# Shaping a nanobody against nuclear transport factor 2

The target is nuclear transport factor 2 from Cyanophyceae, possibly a single domain of that protein. The site spans helices, strands and loops, mixing aliphatic and aromatic side chains with several glutamates.

Target sequence: MTTTTYQTPILPDLTVPVVMGYFRSLNAGDCPQTAQYFAPYGELHPPFQGGIVGVEAIEAYLEAEAQSLTCFPEQATVQTAGDGCQLVQVRGHVKTPHFSVPVAWTFNLNSQSQIERVEIRLLASPEQLLELQQFG

Starting nanobody (VHH) sequence: QLQLVESGGGLVQAGGSMRLSCAASGTVTPDLMGWHRQAPGKQRELVAKIDDRGTGYDDSVKGRFTISRDNTKNTVYLQMNSLKVEDTAVYYCAAVLQRSWPKLYWGQGTQVTVSS

The predicted pose of the binder on its target:
Amino acid sequence: MTTTTYQTPILPDLTVPVVMGYFRSLNAGDCPQTAQYFAPYGELHPPFQGGIVGVEAIEAYLEAEAQSLTCFPEQATVQTAGDGCQLVQVRGHVKTPHFSVPVAWTFNLNSQSQIERVEIRLLASPEQLLELQQFG
Amino acid sequence: QLQLVESGGGLVQAGGSMRLSCAASGTVTPDLMGWHRQAPGKQRELVAKIDDRGTGYDDSVKGRFTISRDNTKNTVYLQMNSLKVEDTAVYYCAAVLQRSWPKLYWGQGTQVTVSS
Repeated sequence: MTTTTYQTPILPDLTVPVVMGYFRSLNAGDCPQTAQYFAPYGELHPPFQGGIVGVEAIEAYLEAEAQSLTCFPEQATVQTAGDGCQLVQVRGHVKTPHFSVPVAWTFNLNSQSQIERVEIRLLASPEQLLELQQFG
Repeated sequence: QLQLVESGGGLVQAGGSMRLSCAASGTVTPDLMGWHRQAPGKQRELVAKIDDRGTGYDDSVKGRFTISRDNTKNTVYLQMNSLKVEDTAVYYCAAVLQRSWPKLYWGQGTQVTVSS
């Protein structure tokens, strides 16, 4: 099989390579590569779960819970501190086999452009999720 | 995996009543359960919902329909009173589990036909 990669439309202000890499590898199902973008004790915070700490735990989580998701980042803002750390706030949506839901990501990057923390928040209530489901 | 089993549909005269049931299989209590309906040629729409904080209803059914839950049987009910012909639809039970990412579950649907 040829590689099936969903190219996310990236606005010009989404030129932060590690964030683009995160979404590209995640959408490609490359869980080891996705986890490698994190700092050694970096944290991934899913919408309804406590933080997952560390590269090995994050890889295991992605293998178990994230394989059916496709992320579509659509717009972002970037704030860069004097020490080179960055705050990247992304809006977009996530598509599953059953629904598409608006999502916000907040990335905290260290000065080495590794992910120290990413928080994921659904921008829809449980009842709205049922309304968003696609029936083919 | 959660499986939803609906029962109680059928034919009823306008002004009548009917009670739908939806049993959820498994030991996990969904974070939200509810009923949706789809009339011919229309989109599926919310009718009623129930979670730990309470109930909610579409405006078209307020005062006529009541959702309730029996936690000992993991079952929700929809009591439909003062039925109108426009209530005719396939009624679907739905459930949401909010673990890491939400998982959505639907029943197969039960037909409710209101005749005048």

Numbering is sequential along each chain and follows no antibody scheme. All structures and binding outcomes here are model predictions, so experiments could show something different. Each variant is made from the best design so far, called the reference, and compared with it.

## Trp101Phe

Trp101, in the binder's CDR3 loop, nestles among target Pro47, Leu69, Val94, Val103, Ile120 and Leu122 and hydrogen-bonds to Tyr61. Would Trp101Phe bind better or worse?

Far worse, by prediction. No reliable bound arrangement emerges. Phenylalanine probably underfills this hydrophobic pocket, and its ring cannot donate the hydrogen bond.

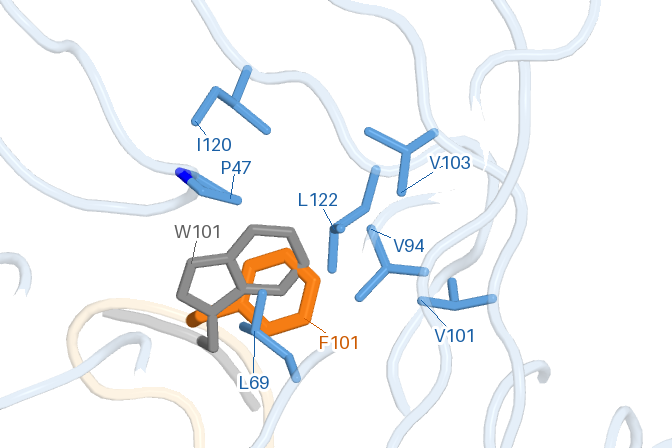
Trp101Phe, with the old side chain gray, the new one orange and target residues, including Leu69, Val94 and Ile120, blue. In every panel, a dashed line is a polar contact in that particular model; the text counts only contacts that most of the models share.

## Val96Trp

Val96 in CDR3 rests against target Pro126 and Leu130. What is expected of Val96Trp?

Binding is likely impaired. The binder cannot be placed with confidence, perhaps because tryptophan is too bulky to sit against this target helix.

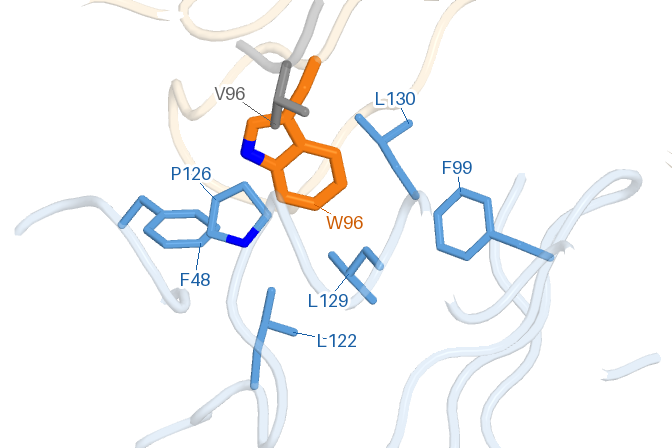
Val96Trp with target Pro126, Leu129 and Leu130.

## Lys103Phe

Lys103 in CDR3 only grazes target Glu65. Would Lys103Phe raise or lower binding?

It is predicted to lower it. The modelled complex is uncertain, and so slight an original contact does not explain the loss.

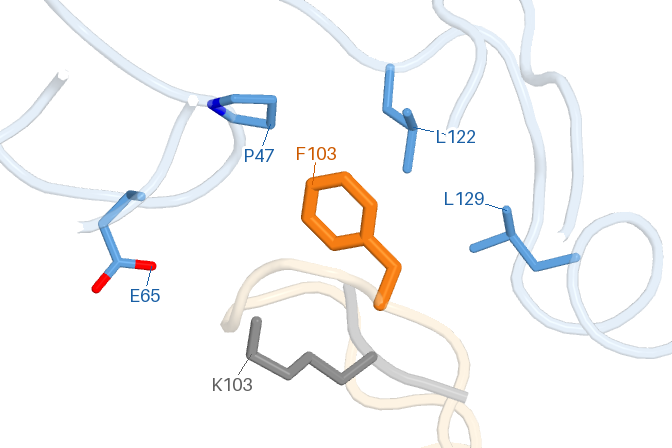
Lys103Phe with target Pro47, Glu65 and Leu122.

## Ser100Val

Ser100 in CDR3 hydrogen-bonds to target Tyr61 and, backbone to backbone, to Phe48. Is Ser100Val worth making?

Probably not, as binding is predicted to fall. No dependable complex results. A branched, nonpolar side chain may suit neither the loop's shape nor its polar neighbours.

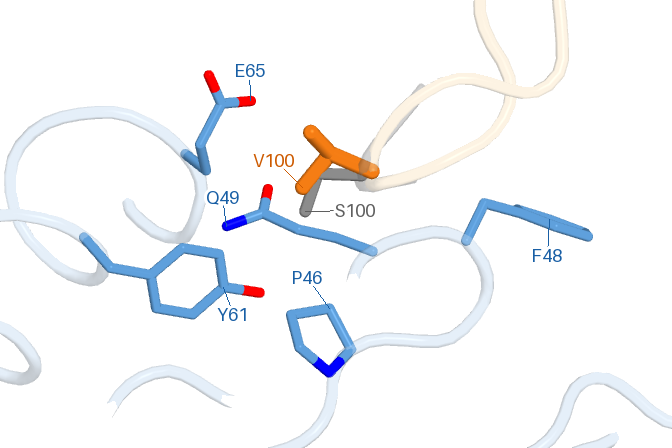
Ser100Val with target Phe48, Gln49 and Tyr61.

## Pro102Leu

Pro102 in CDR3 lies against target Phe48, Leu122 and Leu129. How should Pro102Leu rank?

Below the reference in predicted binding. Its placement is unresolved, but leucine may be too large here despite the hydrophobic surroundings.

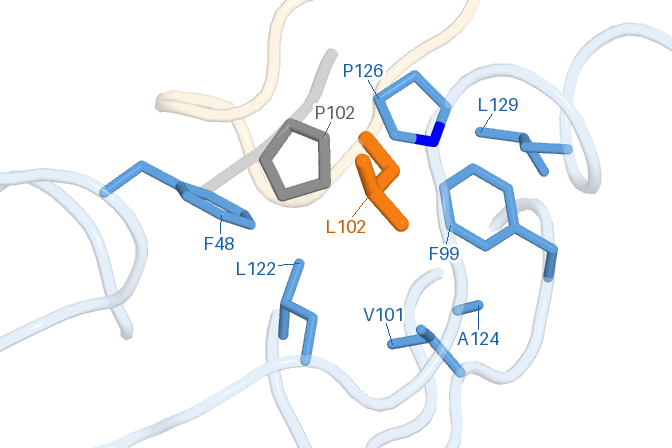
Pro102Leu with target Phe48, Leu122 and Leu129.

## Leu32Asp and Gln98Tyr

Leu32 in CDR1 touches target Pro126 and Glu127, while Gln98 in CDR3 touches target Phe48 and Pro126. Do Leu32Asp and Gln98Tyr disrupt association?

No, predicted association is about the same, and the reference stays. Asp32 just brushes target Pro126, Tyr98 meets target Phe48 and Leu129, and binder Trp101 loses its hydrogen bond. The replacements could be neutral or could offset each other.

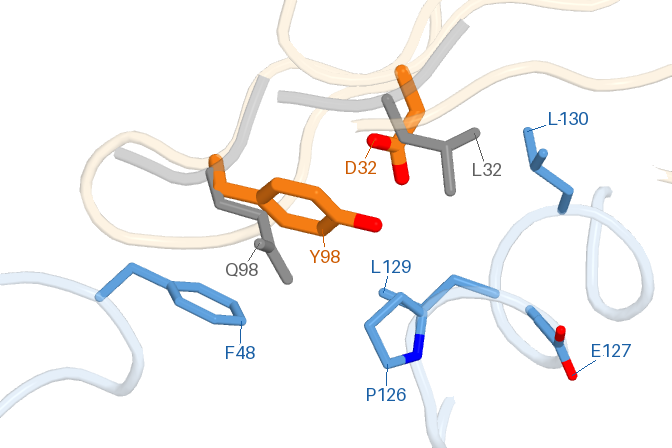
Leu32Asp and Gln98Tyr with target Phe48, Pro126 and Glu127.

## Leu32Ser

Binder Leu32 sits on target Pro126 and Glu127, at the start of a helix. Would Leu32Ser bind better or worse?

Better, by prediction, and it becomes the reference. Ser32 touches target Pro126 and hydrogen-bonds to its backbone. Binder Asp31, His36 and Leu46 gain contacts while some CDR3 packing is lost, suggesting that a smaller residue lets the binder settle differently.

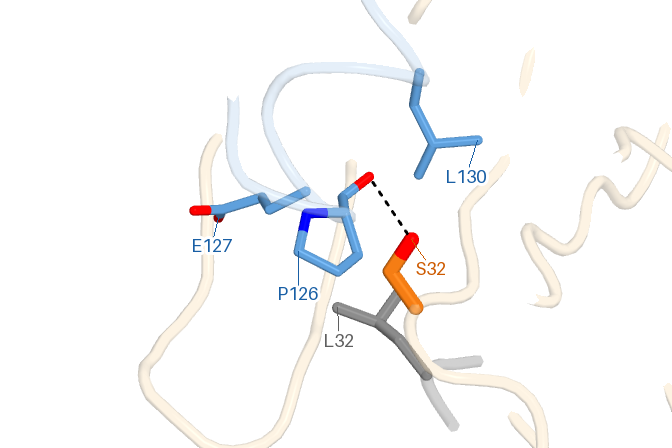
Leu32Ser with target Pro126, Glu127 and Leu130.

## Ser100Asp

In this reference, binder Ser100 still hydrogen-bonds to target Tyr61. What outcome is expected for Ser100Asp?

Binding is likely to be severely impaired. There is no trustworthy structure to inspect, but aspartate may be repelled by nearby target Glu65.

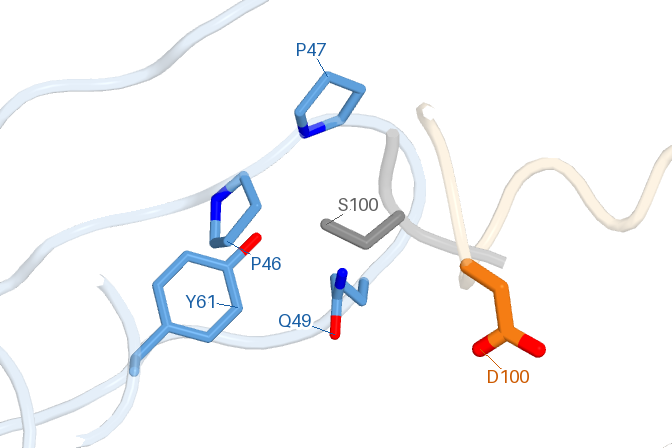
Ser100Asp with target Pro47, Gln49 and Tyr61.

## Trp101Phe alongside Ser32

Binder Trp101 retains its pocket and its bond to target Tyr61. With Ser32 in the binder, would Trp101Phe raise or lower binding?

A steep drop is again predicted, with no convincing fit. The pocket seems to prefer tryptophan's larger ring and NH group in either background.

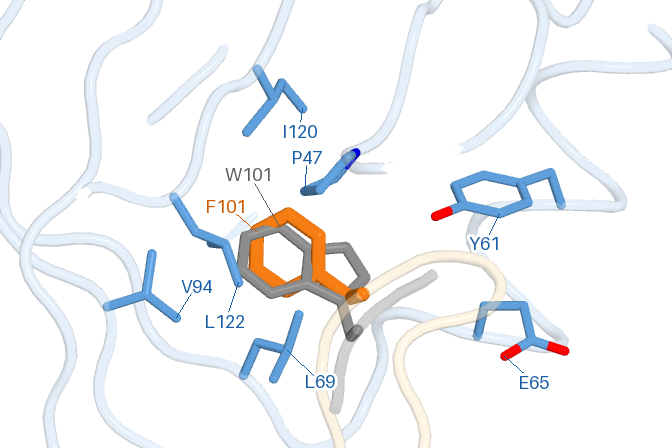
Trp101Phe with target Tyr61, Leu69 and Ile120.

## Ser100Arg and Leu104Phe

Binder Ser100 bonds to target Tyr61, and Leu104 in CDR3 leans on target His98 and Phe99. Are Ser100Arg and Leu104Phe worthwhile together?

Probably not, since binding is predicted to fall sharply. The binder finds no clear position. Either larger side chain might crowd the interface, and neither can be blamed alone.

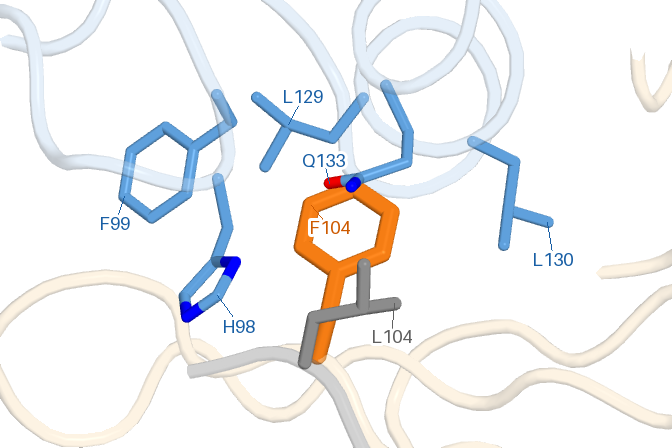
Leu104Phe with target His98, Phe99 and Leu129.

## Asp51Ser and Pro102Ser

Asp51 in CDR2 abuts the target's like-charged Glu127, and binder Pro102 contacts target Phe99, Leu122 and Leu129. Where does Asp51Ser with Pro102Ser rank?

Level with the reference in predicted binding, so neither is kept. Ser51 hydrogen-bonds to target Glu127, which also gains a salt bridge with binder Arg53. Ser102 makes only glancing contacts, and binder Trp101 loses its hydrogen bond. Relief of repulsion may balance poorer packing.

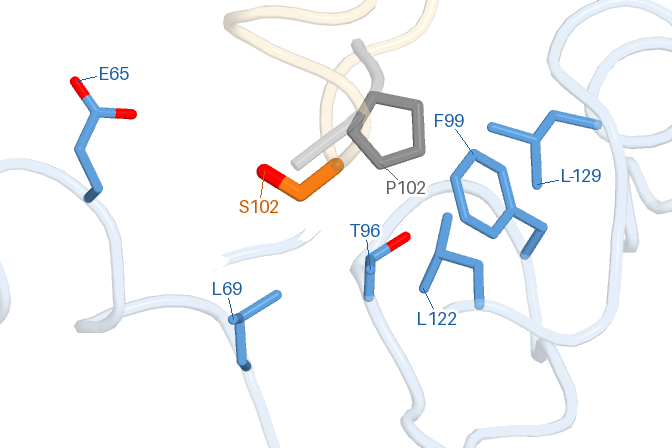
Pro102Ser with target Phe99, Leu122 and Leu129.

## Arg99Glu

Arg99 in CDR3 skims target Pro47, Phe48 and Gln49. Does Arg99Glu disrupt association?

No, association is predicted to be about unchanged, and the reference stands. Glu99 also makes little contact, which probably explains why reversing the charge is tolerated.

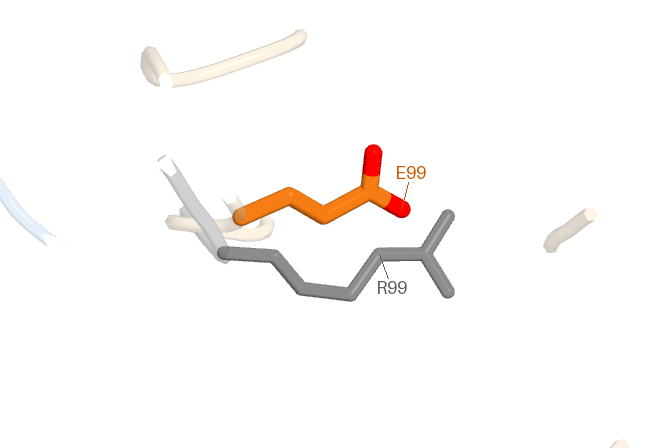
Arg99Glu, with no target residue near enough to be drawn.

## Asp51His and Ser100Lys

Binder Asp51 faces target Glu127, and binder Ser100 bonds to target Tyr61. Would Asp51His with Ser100Lys bind better or worse?

Better, by prediction, and both are carried forward. His51 rests on target Glu127 without the charge conflict. Lys100 gives up the serine's hydrogen bond but contacts target Gln49 and forms a salt bridge with Glu65. Both plausibly suit the acidic surface, though their contributions cannot be separated.

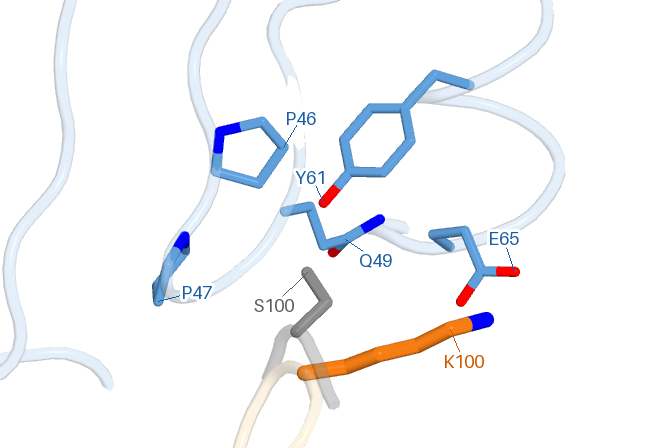
Ser100Lys with target Gln49, Tyr61 and Glu65.

## Ser32Ala

Binder Ser32 touches target Pro126 and Glu127 and hydrogen-bonds to the Pro126 backbone. What is expected of Ser32Ala?

Binding is likely improved, making this the reference. Ala32 keeps both neighbours and adds target Leu130. Small size and nonpolar packing appear to matter more than the hydrogen bond.

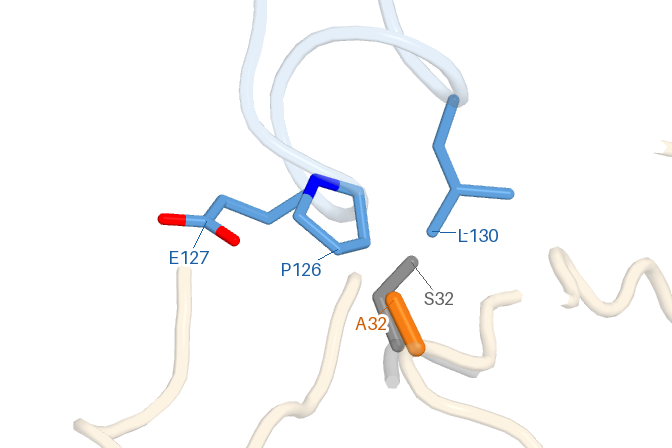
Ser32Ala with target Pro126, Glu127 and Leu130.

## Gln98Leu

Binder Gln98 now contacts target Phe48, Leu122 and Pro126 and hydrogen-bonds to the Ala124 backbone. Would Gln98Leu raise or lower binding?

Lower binding is expected, so glutamine stays. Leu98 still touches target Phe48 and Pro126 but loses Leu122 and the hydrogen bond, probably because it is shorter and has no polar tip.

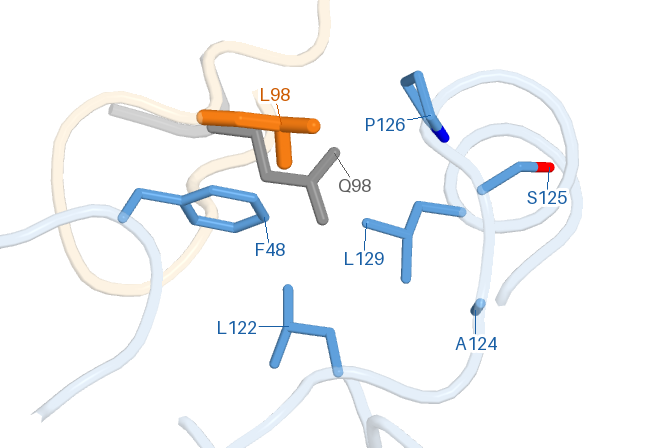
Gln98Leu with target Phe48, Leu122, Ala124 and Pro126.

## What does this target want from a binder?

The best design in the series carries Leu32Ala, Asp51His and Ser100Lys. It ranks far above the start in predicted binding, with a moderately confident modelled interface.

Final sequence: QLQLVESGGGLVQAGGSMRLSCAASGTVTPDAMGWHRQAPGKQRELVAKIHDRGTGYDDSVKGRFTISRDNTKNTVYLQMNSLKVEDTAVYYCAAVLQRKWPKLYWGQGTQVTVSS

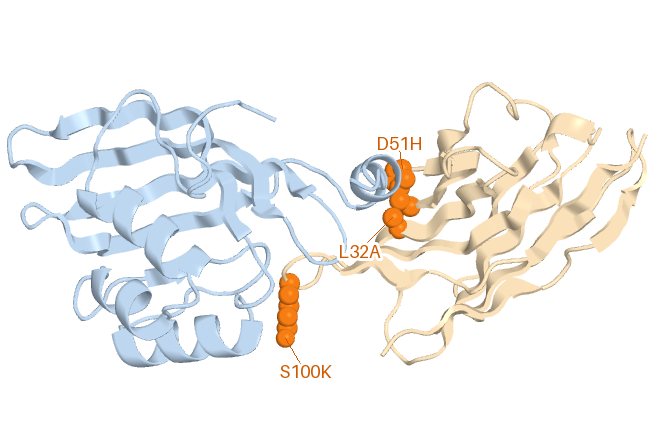
The final complex, with the target pale blue, the binder pale orange and side chains that differ from the start as orange spheres.

The predictions favor an interface built around CDR3, with tryptophan at binder position 101 filling the hydrophobic pocket and bonding to target Tyr61. Binder Val96, Pro102 and Leu104 supply the surrounding packing, and Gln98 reaches the target backbone. Position 32 does best with a small residue, especially alanine, against the target helix. His51 and Lys100 are favored as a pair, facing target Glu127 and Glu65 respectively, while binder position 99 accepts either charge.

The predictions disfavor phenylalanine at binder positions 101 and 103, extra bulk at 96 or 102, leucine at 98, valine or aspartate at 100, and Arg100 combined with Phe104.